# Swaps in an antibody Fv against Ethylene-overproduction protein 1-like

The target is Ethylene-overproduction protein 1-like, from Pentapetalae: MDDHKEAEAIAELTKVISFKPDLQLLHLRAASYDSMGDLTSTIRDCEAALCLDSSHTDTLDLYQKVQQRAKEQLPT

The starting Fv, with heavy (H:) and light (L:) chains each numbered sequentially: VH: QVHLEESGGGLVKPGGSLRLSCVASGFYFELFWMSWIRQAPGKGLEWLSYINVLENVTSNADSMKGRFTISRDNARSSLYLQVHSLRVEDTAVYYCARTQPLPPINSMALSHWGQGTLVTVSS VL: QSALTQPPSASGTPGQRVTISCSGSSSNIGAYGVHWYQQLPGTAPKLLIYSDDKRPSGVPDRFSGSRSGTSASLAISGLRSEDEADYYCAAYDKSLKDGVFGTGTKVTVL

Predicted complex (target, then binder):
């Protein structure tokens, strides 16, 4: 797992997104969180992206997949 | 097994207040939207409000204006409905429900429901 | 309360097909589709059909749904006594910025 590279990518994306929210950047950050297994951050960024464009196909696909994974996880 | 348990109902006089609670188990609560729904005796269902993962809240039912507040506490896996200035017409069973956003995203399905808590508003 | 209208009742004999209509508008069913809930006597509602025509796990395939424009229909084929319940359609309404339920239909098995 290349979490170091993902964390660096997330840091750079966060700087740009904080300046100006953008659909493509929010989707990319969501995808980066997803590859790190951070479901909460993935879902939050997907929802933020879908607020900008509620029909963005790639984000909807990611959102559905991560929601399915969230439904399959069980607290201990 | 997804489980939702409402509490905090009871008998209250008009003008009174209650805090309704819904404790969730069997899933990671913070990853899901949640809703409150009520049903007056012998009547249909009324969707009161919902809250998403970003905690954006809508409280658009006319019956709720200024009197009801939805909130969540993810650390306690709990959903709340604070109800004020209760009226006889607020008498109902109050349900919480796990809410699945679907395409288009605000197309919400209520995938799992609690068994409800009864609020009776009577002098 | 309801931007979604259903007939108050429907009935059939065991084995028959019963349909329940749900009439909405472009601000709800037309834009966001429809979901259906079954409420057995004395119980909480449960999700029966979502996204117009999809069944959750555990719902028999004799329950089916459809949507055309701003209207929707739930069909129960092979009607059984345990199907005697109240049925509600529901949709998001963009004007209200909230979910709305239909007026409800009581299904009686004769």
């Amino acid at each position: 797992m290349d979490d170091h590279k993902e964390a660096e990518a997330i840091a750079e994306l966060t700087k740009v997104i904080s300046f100006k929210p953008d659909l493509q950047l929010l989707h990319l950050r969501a995808a980066s969180y997803d590859s790190m297994g951070d479901l909460t951050s993935t879902i939050r960024d997907c929802e933020a992206a879908l607020c900008l464009d509620s029909s963005h196909t790639d984000t909807l696909d990611l959102y559905q997949k991560v929601q399915q994974r969230a439904k399959e996880q069980l607290p201990t | 097994q997804v489980h939702l348990e409402e509490s905090g109902g009871g008998l209250v006089k008009p003008g009174g207040s209650l805090r309704l609670s819904c404790v969730a188990s069997g899933f990671y609560f913070e990853l899901f939207w949640m809703s409150w729904i009520r049903q007056a005796p012998g009547k249909g269902l009324e969707w009161l409000s919902y809250i998403n993962v970003l905690e954006n809240v809508t409280s658009n039912a006319d019956s709720m204006k200024g009197r009801f507040t939805i909130s969540r506490d993810n650390a306690r896996s709990s959903l709340y409905l604070q109800v004020h200035s209760l009226r006889v017409e607020d008498t109902a069973v109050y349900y919480c429900a796990r809410t699945q956003p679907l395409p288009p995203i605000n197309s919400m399905a209520l995938s799992h429901w609690g068994q409800g808590t009864l609020v009776t508003v009577s002098s | 309360q309801s931007a979604l209208t259903q007939p108050p009742s429907a009935s059939g004999t065991p084995g028959q097909r019963v349909t329940i209509s749900c009439s909405g508008s472009s601000s709800n069913i037309g834009a966001y589709g429809v979901h259906w809930y079954q409420q057995l006597p004395g119980t909480a509602p449960k999700l029966l059909i979502y996204s117009d025509d999809k069944r959750p796990s555990g719902v028999p395939d004799r329950f089916s749904g459809s949507r055309s424009g701003t209207s929707a229909s739930l069909a129960i084929s092979g009607l059984r006594s345990e199907d005697e319940a109240d049925y509600y359609c529901a949709a998001y309404d963009k004007s209200l910025k909230d979910g709305v339920f239909g007026t409800g239909t009581k299904v009686t098995v004769l």

All structures and binding effects here are computed, and none has been measured.

## H:P101V

What happens when H:P101V puts valine into CDR-H3 of the starting design?

Predicted affinity falls. The proline lies against the target's Y63, while the valine candidate cannot be placed reliably on the target. Proline's ring restricts the backbone, so it may help shape this loop. The starting design remains the running best.

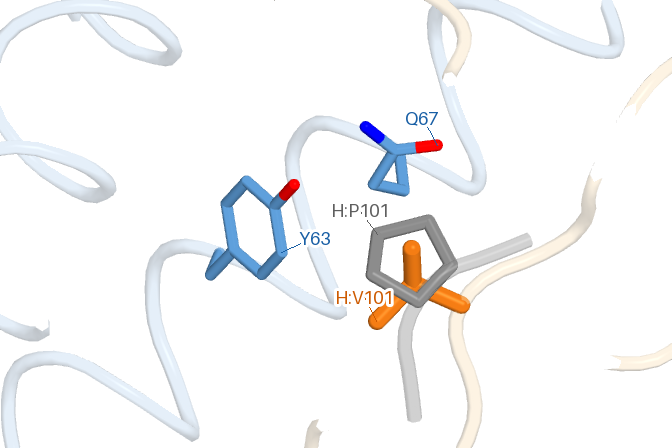
H:P101V near target Y63 and Q67, with the old side chain gray, the new one orange and the target's residues blue. Here and below, any dashes link polar atoms that lie close in one sampled model; a bond that most other predictions lack is treated as absent in the text.

## H:G26S

How does H:G26S, in CDR-H1, compare with the starting design?

Computed binding goes up, and this candidate becomes the running best. Glycine grazes the target's L74 and P75, and serine only P75. Elsewhere, H:N52 gains a hydrogen bond and close contact with target E47, and H:I105 reaches target L60. Serine may steady the loop by limiting backbone freedom, though its own faint contact does not explain the gain.

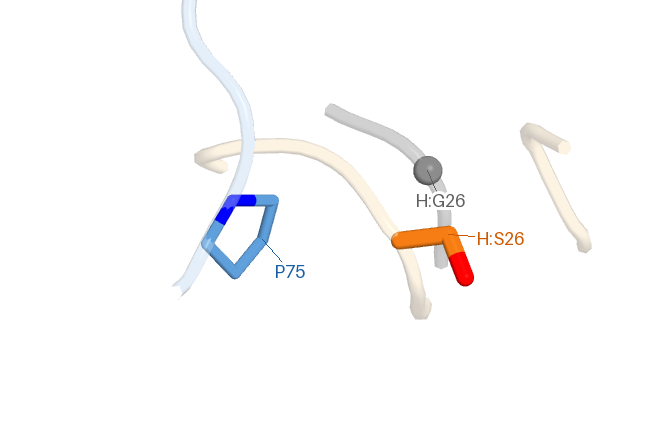
H:G26S beside target P75.

## H:P103I

Where does H:P103I, in CDR-H3, leave the design?

Predicted binding is much weaker than for the running best. H:P103 rests on Q64 in a target helix, and with isoleucine no dependable complex emerges. The branched side chain may fit poorly there, or the loop may need proline's bend.

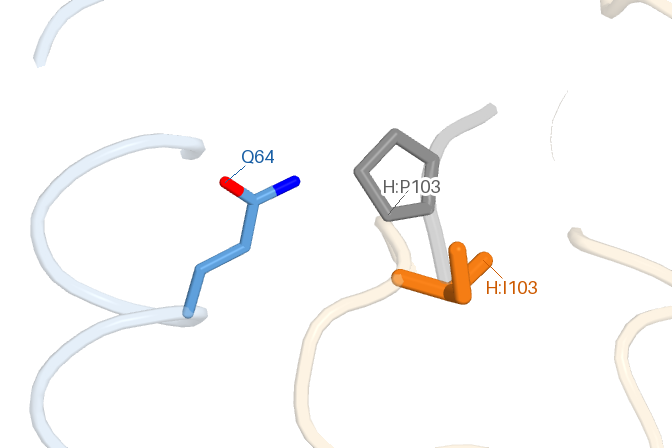
H:P103I beside target Q64.

## H:L31E

What is the effect of H:L31E, an acidic swap in CDR-H1?

Predicted affinity falls sharply. Leucine nestles among the target's L39, T40, I43 and A70, a largely nonpolar patch, and the glutamate candidate's position is uncertain. Burying a charge there would probably cost water contacts that the patch cannot replace.

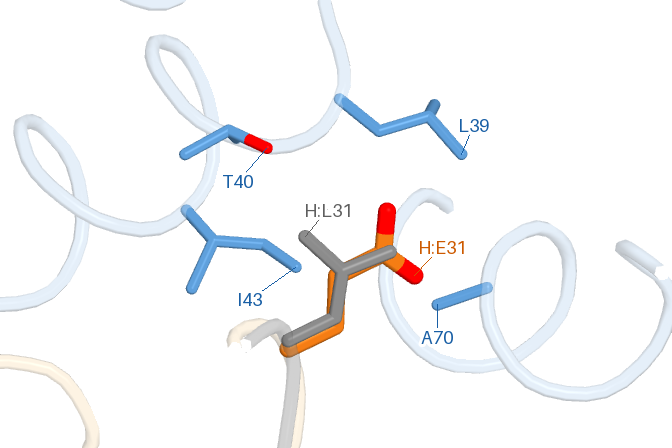
H:L31E laid onto the earlier design's pose, with target L39, T40, I43 and A70.

## H:L31I/H:L102I

How does H:L31I/H:L102I fare, with isoleucine in both CDR-H1 and CDR-H3?

Computed binding goes down a long way. H:L31 fills the patch around target I43, whereas H:L102 only brushes target Q64. Neither isoleucine can be located with confidence. Isoleucine is as greasy as leucine but branches nearer the backbone, which suggests that shape matters, although either swap could be responsible.

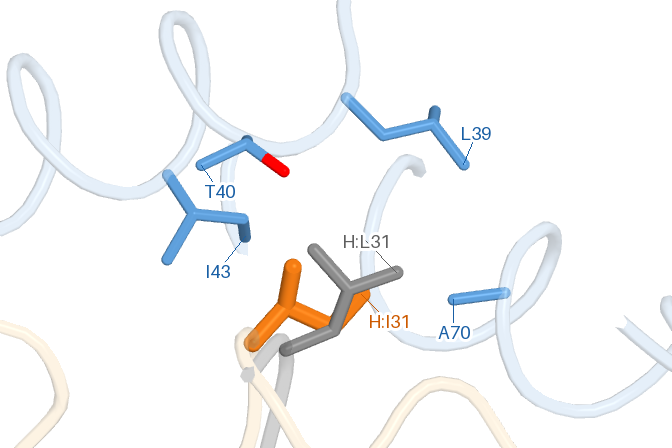
H:L31I with target L39, T40, I43 and A70.

## H:Q100E/H:P103A

What comes of changing CDR-H3 with H:Q100E/H:P103A?

Predicted binding is far weaker. Before the swaps, H:Q100 skims the target's Q67 and K71, and H:P103 leans on its Q64. Afterward the binding arrangement is unresolved. Losing the proline would fit the H:P103I result, but this pair cannot separate that loss from the added charge.

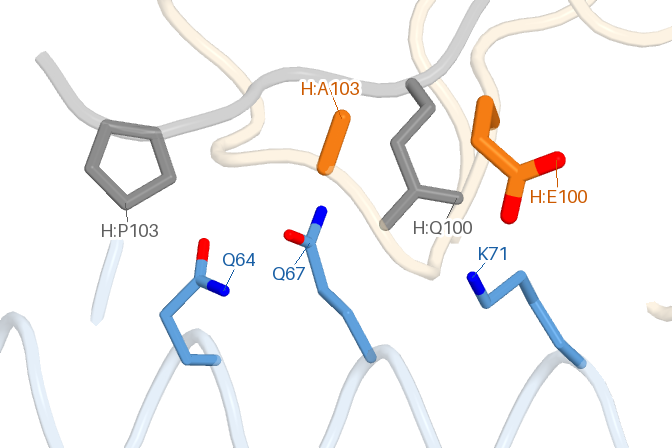
H:Q100E/H:P103A laid onto the earlier design's pose, with target Q64, Q67 and K71.

## H:E30K

What does the charge reversal H:E30K do in CDR-H1?

Predicted affinity falls steeply. The glutamate makes only glancing contact with target T40, and the lysine candidate finds no reliable placement. So light a contact does not explain the loss. A positive charge might be unwelcome near the helix carrying target R44.

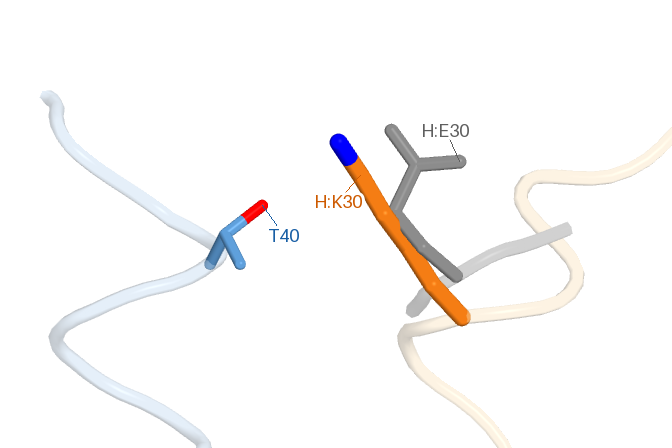
H:E30K beside target T40.

## H:N56I

How does the design respond to H:N56I in CDR-H2?

Computed binding goes down markedly. Asparagine just reaches target C51, while isoleucine leaves the docking in doubt. Asparagine can adopt turn conformations that isoleucine resists, so the cause may lie in the loop's shape.

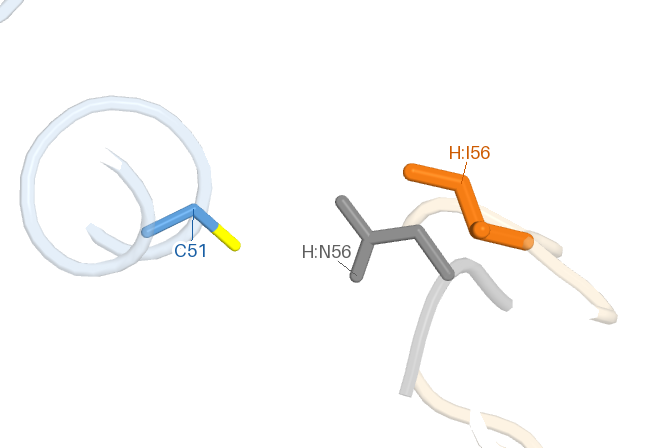
H:N56I beside target C51.

## H:L31G/H:F32Y

What follows from the neighboring CDR-H1 swaps H:L31G/H:F32Y?

Predicted binding is much weaker, and no trustworthy complex forms in the model. Glycine removes the side chain that covers target L39, T40, I43 and A70. Tyrosine adds a hydroxyl to the ring that lies against target A70 and K71. Either an emptied patch or a crowded ring could contribute.

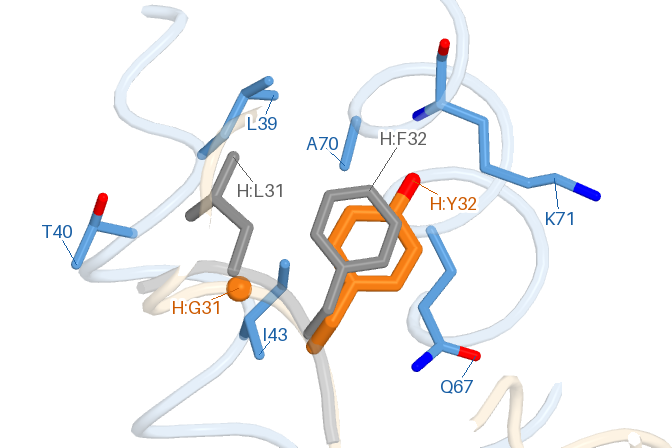
H:L31G/H:F32Y laid onto the earlier design's pose, with target L39, T40, I43, Q67, A70 and K71.

## H:L54H

How does histidine fare in CDR-H2, as H:L54H?

Predicted affinity falls by a wide margin. Leucine lies along the target's R44, E47 and A48, with a backbone hydrogen bond to E47. The histidine candidate has no settled position. A rigid polar ring may be hard to accommodate where the loop runs so close to the helix.

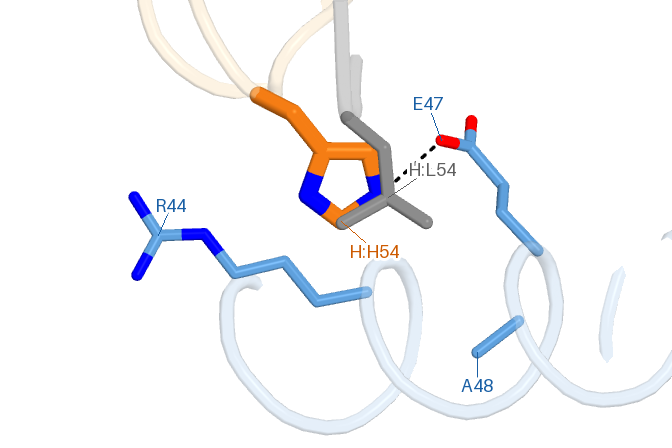
H:L54H with target R44, E47 and A48.

## H:I105L

What changes with H:I105L in CDR-H3?

Predicted binding is stronger, so the swap joins H:G26S in the running best. Both isoleucine and leucine sit against the target's L50, L60 and Y63, a surface suited to nonpolar side chains. The unchanged partners do not explain the gain, but leucine's more distant branch may fit them more comfortably.

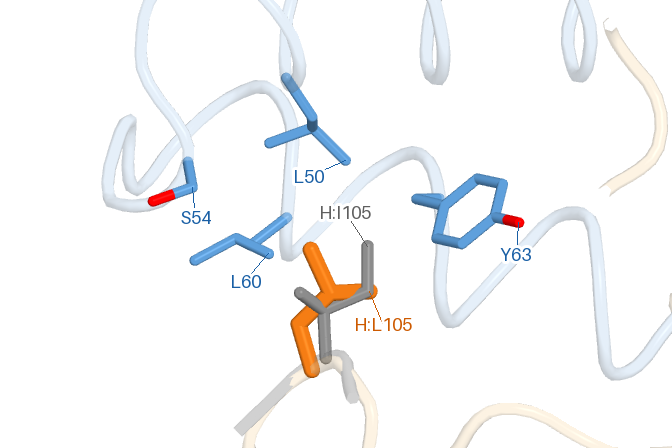
H:I105L with target L50, S54, L60 and Y63.

## H:N56F

Where does an aromatic swap in CDR-H2, H:N56F, lead?

Computed binding goes down heavily. Asparagine's light touch on target C51 gives way to a complex too uncertain to interpret. Both isoleucine and phenylalanine now do poorly here, suggesting that this position prefers a small polar residue to hydrophobic bulk.

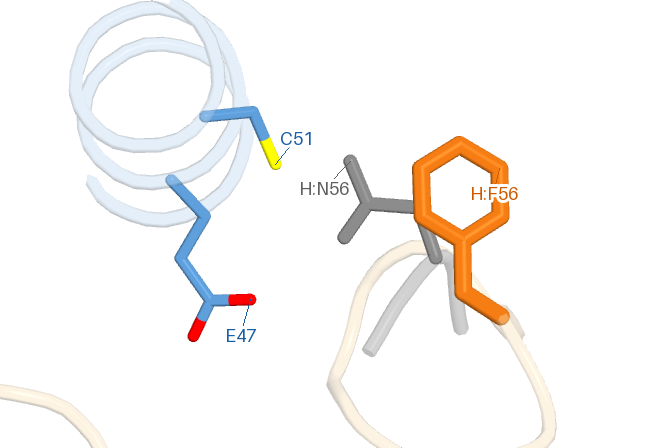
H:N56F with target E47 and C51.

## H:P101V

What does H:P101V do now that H:G26S and H:I105L are present?

Predicted affinity falls again, this time sharply. Proline presses against target Y63 and Q67, whereas valine only grazes Y63. H:Y28 gains a hydrogen bond to the backbone of target L74, which evidently does not compensate. Both attempts suggest that proline supplies a fit or loop shape that valine cannot.

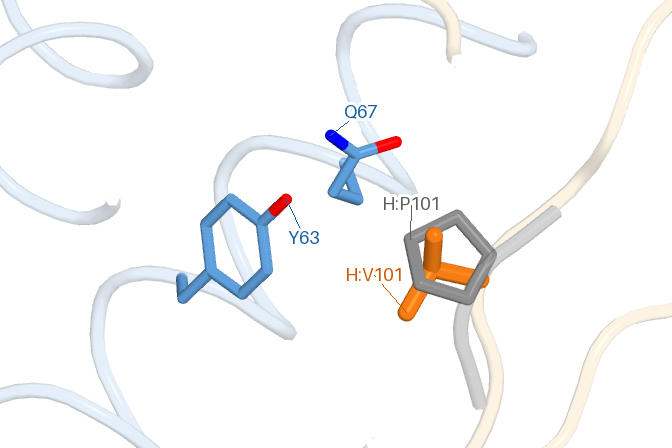
H:P101V with target Y63 and Q67.

## H:L31G

What happens with H:L31G on its own?

Predicted binding is far weaker than for the running best. Glycine has no side chain to offer target L39, T40, I43 and A70, and the model cannot settle on a placement. This swap is damaging without H:F32Y, whose own effect stays unknown. Every candidate replacing H:L31 is consistent with a need for leucine's nonpolar bulk and shape.

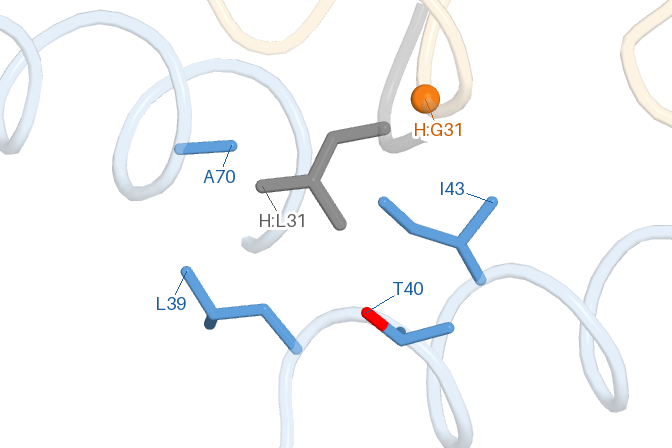
H:L31G with target L39, T40, I43 and A70.

## H:L54A/H:Q100E

How does H:L54A/H:Q100E, spanning CDR-H2 and CDR-H3, turn out?

Computed binding goes up, and both swaps enter the running best. Alanine keeps the contact with target R44 and the backbone hydrogen bond to E47, but gives up leucine's packing against E47 and A48. Glutamate replaces glutamine's faint contacts with a salt bridge to target K71. Elsewhere, H:L105 gains target Q64, and H:V53 stops packing against E47.

The charge pair is a plausible benefit, and alanine may fit where histidine does not, but neither swap is tested alone. The result also makes H:P103A the likelier cause of the earlier loss with H:Q100E.

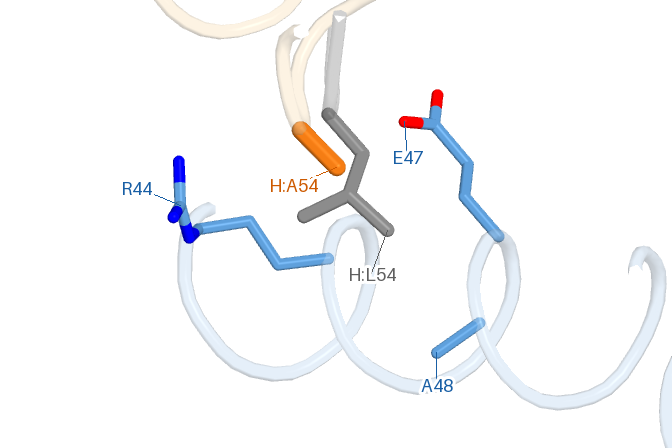
H:L54A with target R44, E47 and A48.

## H:F27I

What is the result of H:F27I in CDR-H1?

Predicted affinity falls substantially. Phenylalanine lightly touches P75 in a target loop, while isoleucine makes no lasting target contact. Its neighbor H:Y28 also loses its hold on target L74. The ring may therefore matter mainly by supporting CDR-H1 and positioning that tyrosine.

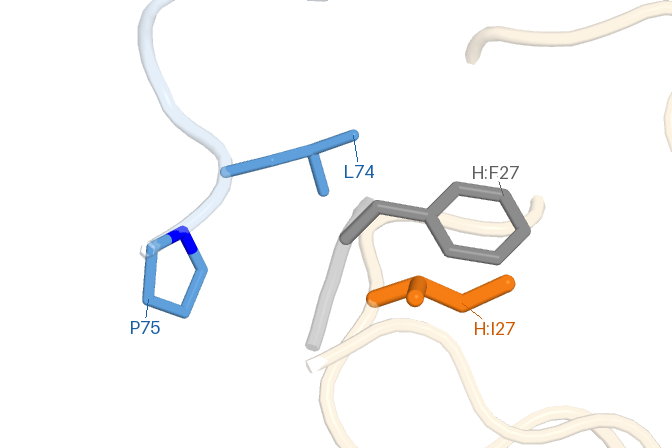
H:F27I with target L74 and P75.

## H:N106W

What does tryptophan bring to CDR-H3 in H:N106W?

Computed binding stays about level, and the swap is not kept. Asparagine brushes target K71, but tryptophan has no consistent target partner. H:A54 gains packing against target E47 and H:L105 regains L50, while H:P104 loses L60 and H:L105 loses Q64. These shifts may roughly cancel.

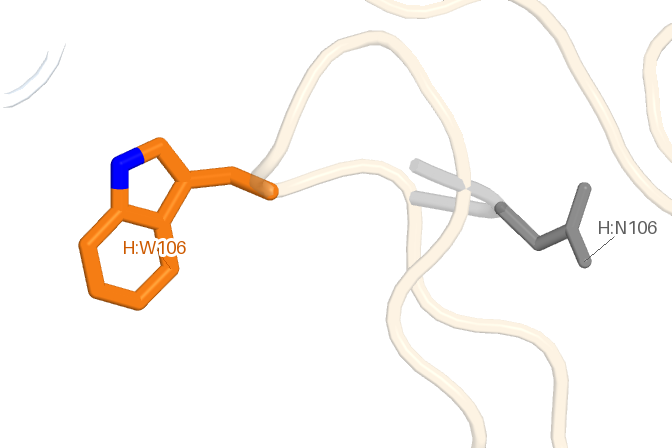
H:N106W, with the old binder laid onto the new pose and no target residue close enough to be drawn.

## The design with H:G26S/H:L54A/H:Q100E/H:I105L

The best design overall carries these four swaps. Its predicted binding is much stronger than the starting design's, although the modelled interface is only moderately certain.

Its sequence is: VH: QVHLEESGGGLVKPGGSLRLSCVASSFYFELFWMSWIRQAPGKGLEWLSYINVAENVTSNADSMKGRFTISRDNARSSLYLQVHSLRVEDTAVYYCARTEPLPPLNSMALSHWGQGTLVTVSS VL: QSALTQPPSASGTPGQRVTISCSGSSSNIGAYGVHWYQQLPGTAPKLLIYSDDKRPSGVPDRFSGSRSGTSASLAISGLRSEDEADYYCAAYDKSLKDGVFGTGTKVTVL

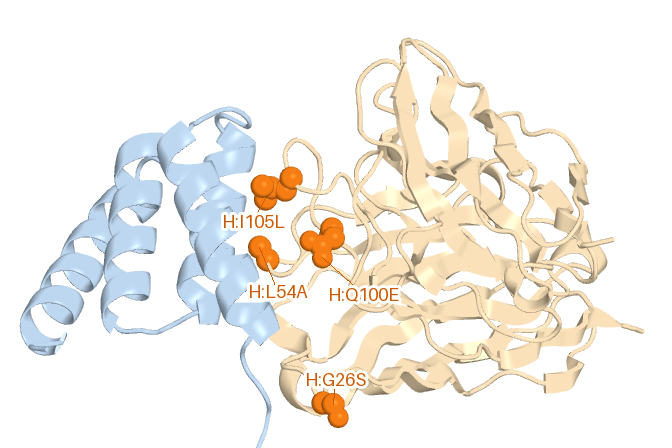
The whole final complex, with the target pale blue, the binder pale orange and side chains that differ from the start as orange spheres.

## What does this target want from a binder?

The predictions favor an interface carried by the heavy chain. In CDR-H1, they favor leucine at H:31 for the target's L39, T40, I43 and A70. Aromatic H:F32 covers target A70 and K71, and H:Y28 covers Q73, L74 and P75, apparently supported by H:F27. Serine is preferred to glycine at H:26.

Target E47 is the polar center, taking hydrogen bonds from H:W33, H:N52 and the backbone of H:V53 and H:A54. H:W33 also bonds to target Y63, while H:V53 meets I43 and bonds through its backbone to R44. Alanine suffices at H:54, at least alongside H:E100, which pairs with target K71.

In CDR-H3, the predictions favor keeping proline at H:101, against target Y63 and Q67, and at H:103. H:P104 rests on target L60, and leucine is preferred at H:105, against Y63 and Q64.

They disfavor charge or an empty space at H:31, isoleucine at H:27, lysine at H:30, histidine at H:54 and hydrophobic bulk at H:56. Even residues that scarcely reach the target can matter, probably because they hold the contacting loops in shape.